# Designing a Minibinder for NapD

The target is the NapD protein of Caldithrix abyssi. Its binding site is a face of beta strands bordered by helices and loops, and the binder is a 77-residue chain with three helices. All structures and binding effects described here are computed and would need testing in the laboratory.

Target sequence: MAIAGVAILTKKEEVQKVYQRLEQLPEITTYGIHEGHYIVAVIETTPQTNLKAYLEEVQNNDPAILGIYPAYVNFEDEVSEIEIDQKDA

Starting binder sequence: NNENEMSLEDFLELSEIILEDALEVYEKKGASKRYLRKFRRRAKKFQDKLADAYIKMGFDPDDIIDIAFDVEEELRQ

Structure prediction before any mutation:
Amino acid sequence: MAIAGVAILTKKEEVQKVYQRLEQLPEITTYGIHEGHYIVAVIETTPQTNLKAYLEEVQNNDPAILGIYPAYVNFEDEVSEIEIDQKDA
Amino acid sequence: NNENEMSLEDFLELSEIILEDALEVYEKKGASKRYLRKFRRRAKKFQDKLADAYIKMGFDPDDIIDIAFDVEEELRQ
């Protein structure tokens, strides 16, 4: 599993529509709009999905997205060290 | 000031918000507090390197995704 935390810069007049479109994508969890034109989101992909290509596809398929700016990227290789709090959960 | 461009100041502010949101994702998956601390440390190191790269190369959206994944690969090695 791979995770990216991103800021998505949009045209100001389109930010709400972009937000709604992004909410339809199962890989994306949105966390709000900042300063009227940034969308903060976390993107999770399966191991079978190329995260980089996915971000490029999202950016290229929506002309109202001016840029996707990753603030962190984490791949499943490192996620395999996740110490789940597994006390009889 | 240009609402169609990402500034460094905005990027740094948003990065803190994004880190907290990512920690929430892992917490919902049941990650331990020890894992969350390790994730935060790694994310901060990543963000420091990423900010340096963005400063040197700019915030051009055509380049940004490539730069971010190059930084991640460098940290993985």
């Amino acid at each position: 599993m791979a995770i990216a935390g991103v800021a998505i810069l949009t045209k100001k007049e389109e930010v709400q529509k972009v937000y709604q479109r992004l909410e339809q994508l199962p890989e994306i969890t949105t966390y709000g709009i900042h300063e009227g034109h940034y969308i903060v989101a976390v993107i999770e992909t399966t191991p079978q999905t190329n995260l980089k290509a996915y971000l490029e596809e999202v950016q290229n398929n929506d002309p109202a997205i001016l840029g996707i700016y990753p603030a962190y990227v984490n791949f499943e290789d490192e996620v395999s060290e996740i110490e789940i709090d597994q006390k009889d959960a | 000031n240009n609402e169609n461009e990402m500034s460094l100041e905005d990027f740094l502010e948003l990065s803190e918000i994004i880190l907290e949101d990512a920690l929430e994702v892992y917490e919902k998956k049941g990650a331990s507090k020890r894992y969350l601390r390790k994730f935060r440390r790694r994310a901060k190191k990543f963000q420091d390197k990423l900010a340096d790269a963005y400063i040197k190369m700019g915030f051009d959206p055509d380049d940004i995704i490539d730069i971010a994944f190059d930084v991640e690969e460098e940290l993985r090695q």

Every mutation is in the binder and is made on the current lead, the best design so far.

## Round 1: Position 21

Predicted binding improves when Asp21 is changed to Ile. Both side chains, in helix 1, rest against the target's Tyr31. A sizeable hydrocarbon probably suits this aromatic neighbor better than a carboxylate, which is costly to shield from water. This design becomes the current lead.

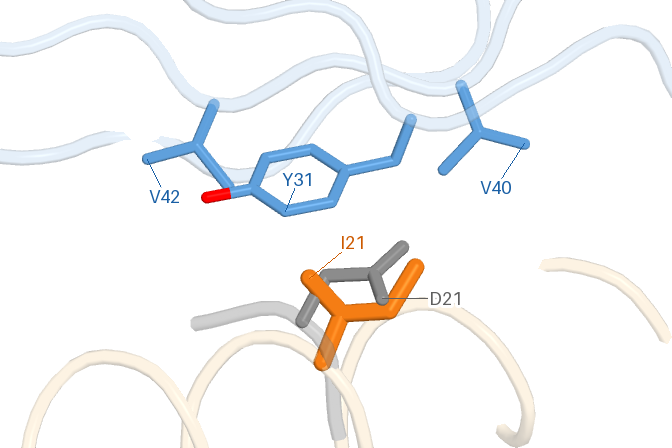
Asp21 to Ile beside target Tyr31, Val40 and Val42, with the old side chain gray, the new one orange and target residues blue. Dashes in these pictures mark polar contacts in a single prediction; the text follows the consensus of the predictions, so the two can differ.

## Round 2: Positions 18, 61 and 69

With Ile18 to Arg, Pro61 to Arg and Phe69 to Tyr, the complex is predicted to form far less readily. Arg18 brings charge onto the target's Gly5, Val6, Ala7 and Ala71 and loses its Tyr72. Arg61 adds loop contacts, while the binder's new Tyr69 hydrogen-bonds to the backbone of target Lys52 but gives up Leu51, Leu55 and Phe75. Polar groups in two nonpolar patches are plausible causes, though no mutation is isolated.

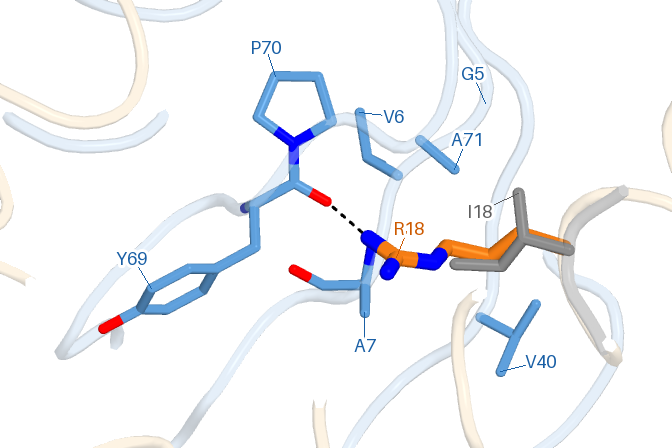
Ile18 to Arg among target Gly5, Val6, Ala7, Tyr69 and Ala71.

## Round 3: Position 35

Tyr35 to Phe, set against the current lead, gives equivalent predicted binding. Without its hydroxyl, this helix 2 residue loses a hydrogen bond to target Asn74, along with contacts to Glu78 and Ile82, and retains only Val79. Those interactions appear dispensable, and the lead is unchanged.

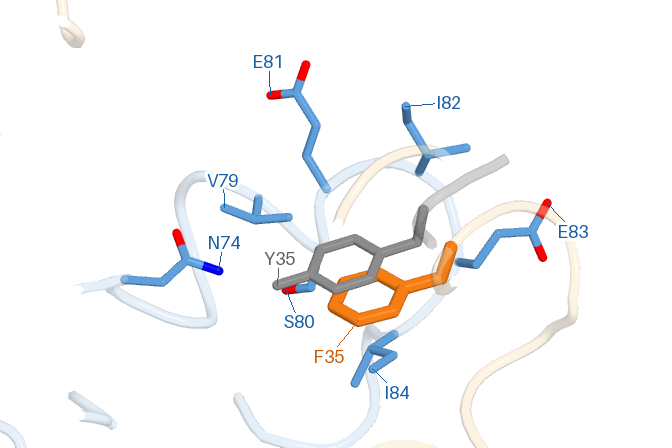
Tyr35 to Phe near target Asn74, Val79 and Ile82.

## Round 4: Positions 3, 46 and 50

Bearing Glu3 to Ala, Phe46 to Tyr and Leu50 to Lys, the binder has about the same predicted strength. Position 3 loses its salt bridge to target Lys12, and position 46 its steady contact with target Ala71, Tyr72 and Val73. Lys50 reaches target Ala71, and binder Phe11 and Tyr54 gain contacts. Gains may offset losses, and the mutations are not kept.

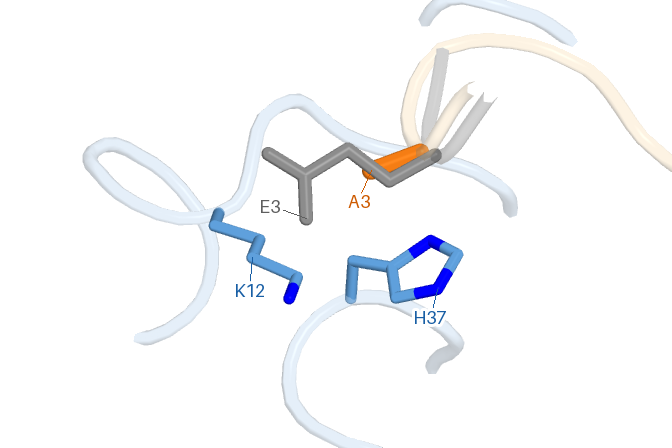
Glu3 to Ala near target Lys12 and His37.

## Round 5: Position 22

Carrying Ala22 to Gly, the binder is predicted to improve on the current lead, and replaces it. The alanine methyl lies against target Tyr72, which glycine only grazes. Removing it may let helix 1 settle differently: binder Tyr26 and Lys29 gain packing against target Asn74 and Ile3, respectively, although binder Glu3 lets go of target Lys12 and His37.

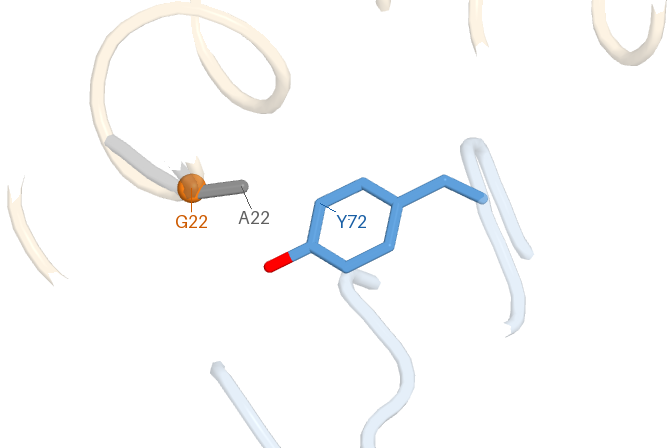
Ala22 to Gly beside target Tyr72.

## Round 6: Position 38

Modelled binding remains comparable after Lys38 is changed to Arg. The lysine, in helix 2, only brushes target Glu81, and arginine finds no lasting partner. Exchanging positive side chains at this edge seems to matter little, so lysine stays.

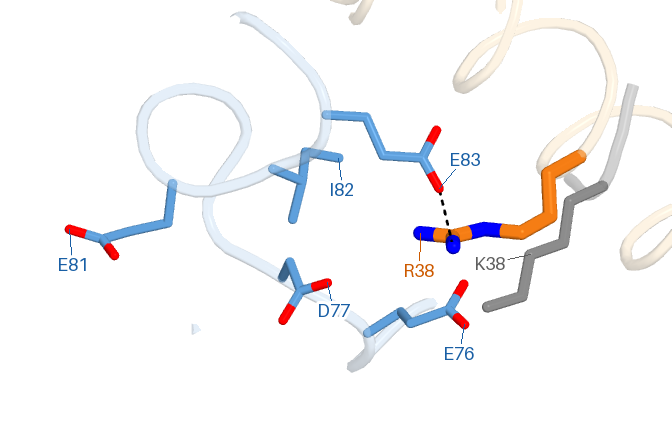
Lys38 to Arg near target Asp77, Glu81 and Glu83.

## Round 7: Position 11

Upon mutation of Phe11 to Tyr, the complex is expected to form about as readily. Phenylalanine is at the fringe of target Pro70, whereas tyrosine hydrogen-bonds to its backbone and lies against target Tyr69. Binder Ile65 meanwhile loses target Lys52. The new bond may merely replace one with water, and the lead stands.

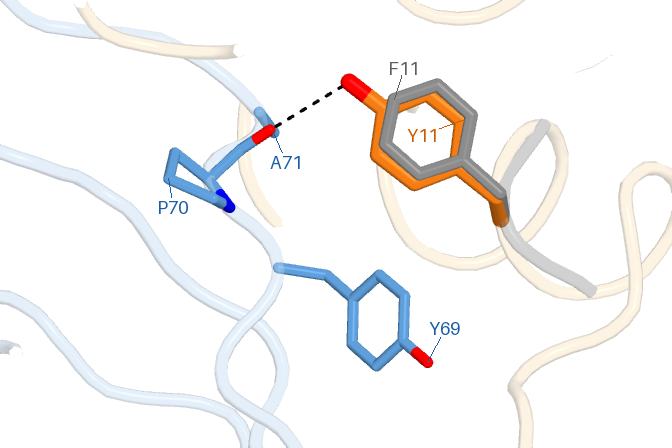
Phe11 to Tyr beside target Tyr69, Pro70 and Ala71.

## Round 8: Positions 10, 18 and 31

Asp10 to Tyr, Ile18 to Met and Ala31 to Ser together give far weaker predicted binding than the current lead. The model cannot place this binder reliably, so its contacts are unknown. The changes remove Asp10, which hydrogen-bonds to target Tyr38, and alter the closely packed position 18, but blame cannot be assigned.

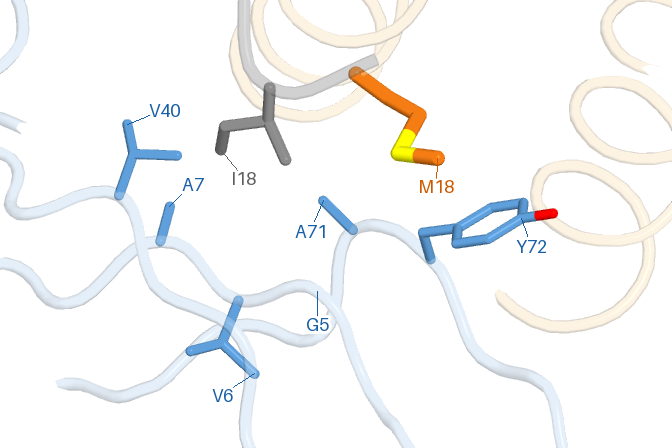
Ile18 to Met at the site formed by target Gly5, Val6, Ala7, Ala71 and Tyr72.

## Round 9: Positions 3, 43 and 72

Bearing Glu3 to Asp, Ala43 to Thr and Glu72 to Ala, the binder is predicted to hold the target more strongly. Asp3 restores the salt bridge to target Lys12 and the backbone hydrogen bond to His37. Thr43 packs against target Tyr72, which alanine hardly reaches. Ala72 keeps contact with target Val73 and Phe75 without placing a charge beside them. Any of these could contribute, and all three enter the current lead.

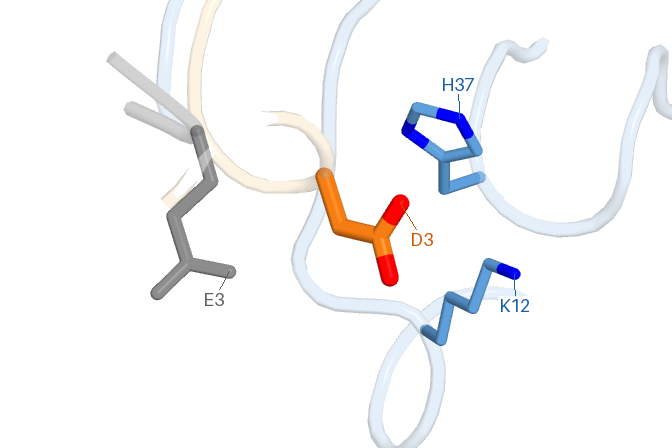
Glu3 to Asp near target Lys12 and His37.

## Round 10: Positions 13, 34 and 68

Carrying Glu13 to Ala, Arg34 to Lys and Ala68 to Met, the binder is greatly impaired in predicted binding. Ala13 loses target His34, while position 34 has little contact either way. Met68, in helix 3, still meets target Pro70 but is much bulkier than alanine. Crowding is possible, though the three effects cannot be separated.

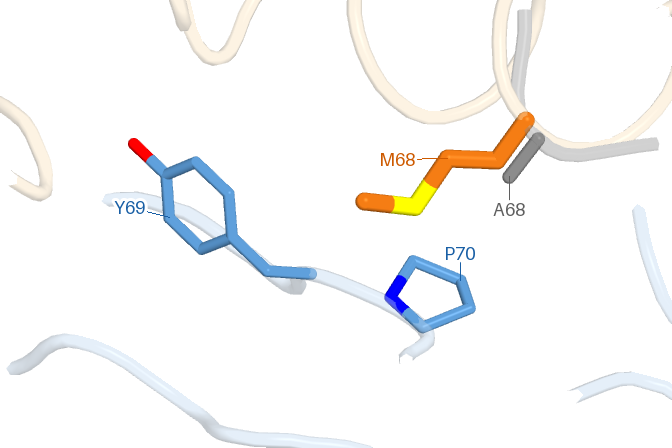
Ala68 to Met beside target Tyr69 and Pro70.

## Round 11: Position 18

Predicted binding deteriorates after Ile18 is changed to Leu. Leucine keeps target Gly5, Val6, Ala7 and Ala71 but trades Tyr72 for Val40. Since these side chains are isomers, shape probably matters as well as hydrophobicity, consistent with the poor showing of the designs containing Arg18 or Met18.

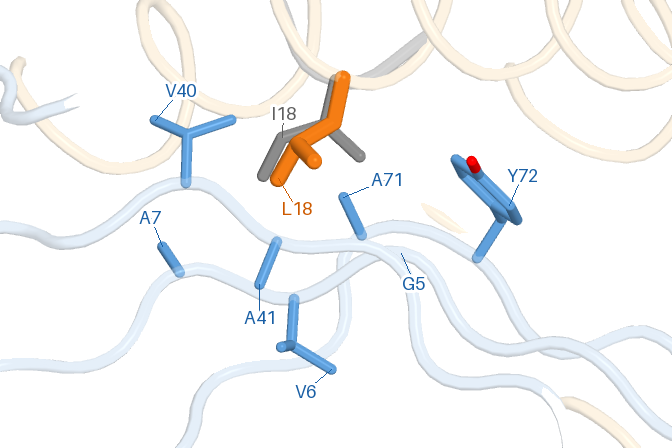
Ile18 to Leu among target Gly5, Val6, Ala7, Val40, Ala71 and Tyr72.

## Round 12: Positions 35, 42 and 50

With Tyr35 to Leu, Arg42 to Gln and Leu50 to Asn, the complex is predicted to form less readily. Leu35 keeps target Glu81 and Ile82 but loses a hydrogen bond to the Glu78 backbone. Gln42 forfeits the salt bridge to target Glu81, and position 50 remains marginal. Because Phe35 is tolerated without a hydroxyl, the lost ring or charge is a likelier cause, though neither is tested alone.

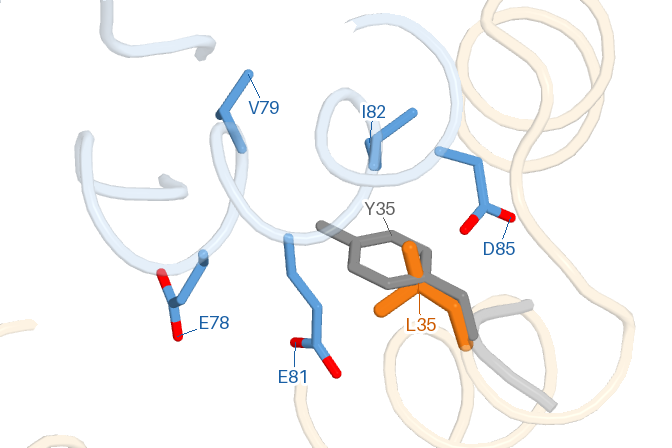
Tyr35 to Leu near target Glu78, Glu81 and Ile82.

## Round 13: Positions 4, 15 and 31

Compared with the current lead, Asn4 to Glu, Ser15 to Val and Ala31 to Asp give much weaker computed binding. Glu4 slips from target Leu66, Asp31 leaves target Ile82, and position 15 stays at the margin of target Ala71. The binder shifts, and its Asp3 loses both partners. New charges beside nonpolar residues may be responsible, but their separate roles are unknown.

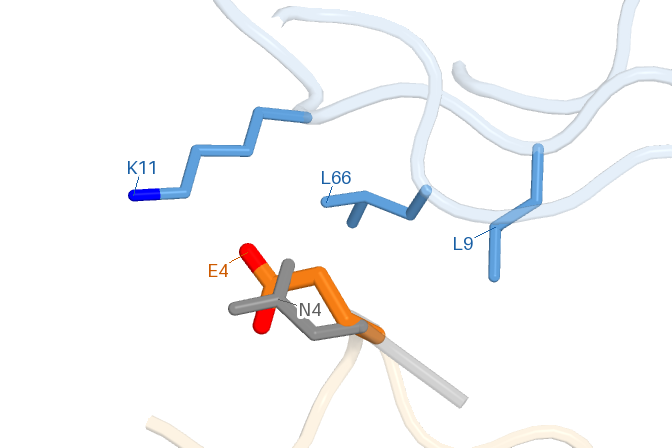
Asn4 to Glu near target Leu9, Lys11 and Leu66.

## Round 14: Position 21

Bearing Ile21 to Ala, the binder is expected to bind far less strongly. Alanine still touches target Tyr31 but presumably covers much less of it. Together with round 1, this suggests that the position needs nonpolar bulk, beyond the mere absence of charge.

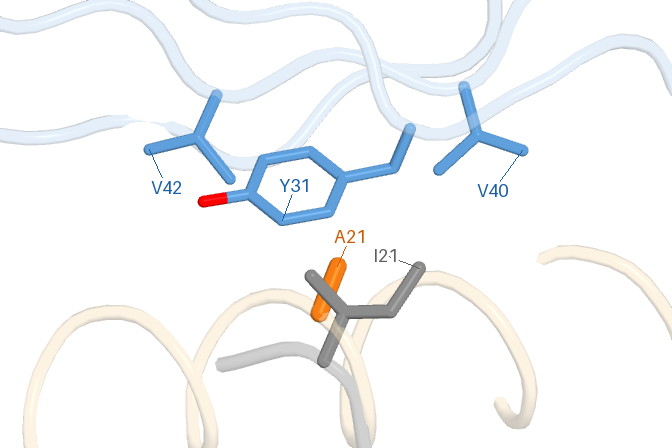
Ile21 to Ala beside target Tyr31, Val40 and Val42.

## Round 15: Position 68

Carrying Ala68 to Ile, the binder is severely impaired in modelled binding. Both residues contact target Pro70, but binder Tyr26 loses target Val79, and binder Lys29 and Ala31 lose target Ile82. The space probably fits only a small side chain, which would also account for the Met68 design.

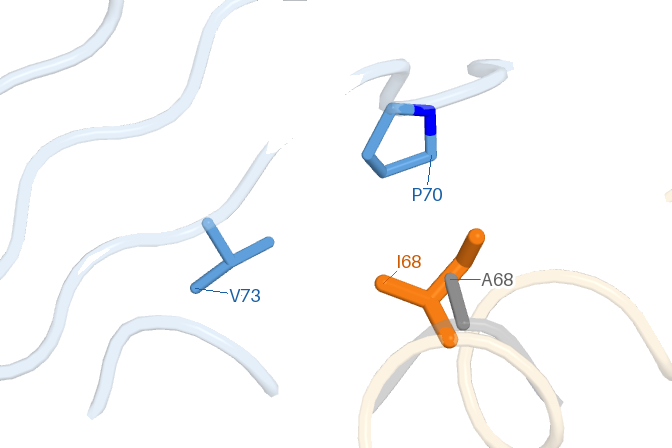
Ala68 to Ile beside target Pro70 and Val73.

## Round 16: Position 72

Predicted binding deteriorates after Ala72 is changed to Arg. The target partners remain Val73 and Phe75, so local contacts alone do not explain the loss. A long, charged side chain may suit this nonpolar patch poorly, in keeping with the gain when Glu72 is replaced, among other changes, in round 9.

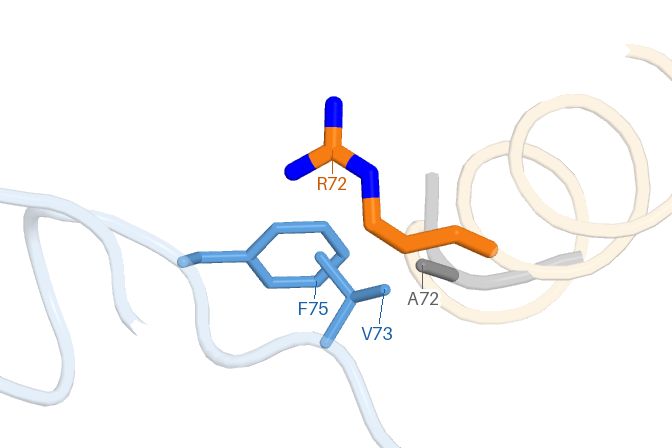
Ala72 to Arg beside target Val73 and Phe75.

## The Final Design

The best design comes from round 9 and carries Glu3 to Asp, Asp21 to Ile, Ala22 to Gly, Ala43 to Thr and Glu72 to Ala. Its predicted binding is far better than that of the starting design, and its interface is modelled with confidence.

Final binder sequence: NNDNEMSLEDFLELSEIILEIGLEVYEKKGASKRYLRKFRRRTKKFQDKLADAYIKMGFDPDDIIDIAFDVAEELRQ

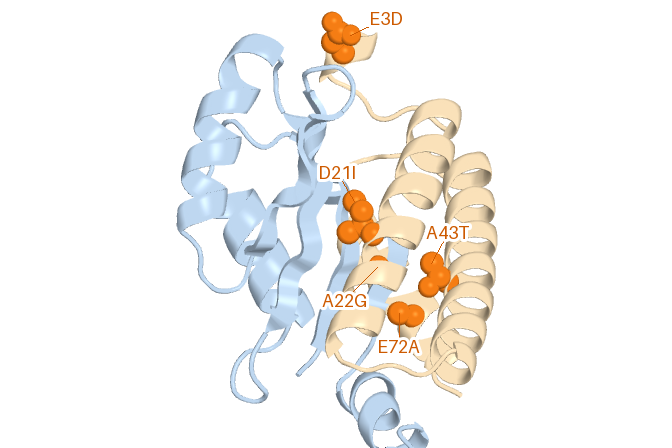
The final complex, with the target pale blue, the binder pale orange and side chains that differ from the start as orange spheres.

## What NapD Asks of a Binder

The predictions favor closely fitted nonpolar side chains on the target's strands: Ile18 over target Gly5 to Ala7, and Ile21 against target Tyr31. They favor small residues at close approaches, with Gly22 by target Tyr72, Ala68 by Pro70, and Ala72 by Val73 and Phe75. Binder Phe69 covers target Leu51, Leu55 and Phe75, although it is never varied alone.

At the rim, the favored design pairs Asp3 with target Lys12 and Arg42 with target Glu81, but their individual value is uncertain. Conservative swaps at binder positions 11, 35 and 38 make little difference. The predictions argue against shrinking position 21, reshaping position 18, enlarging position 68, and placing charges against the target's nonpolar patches.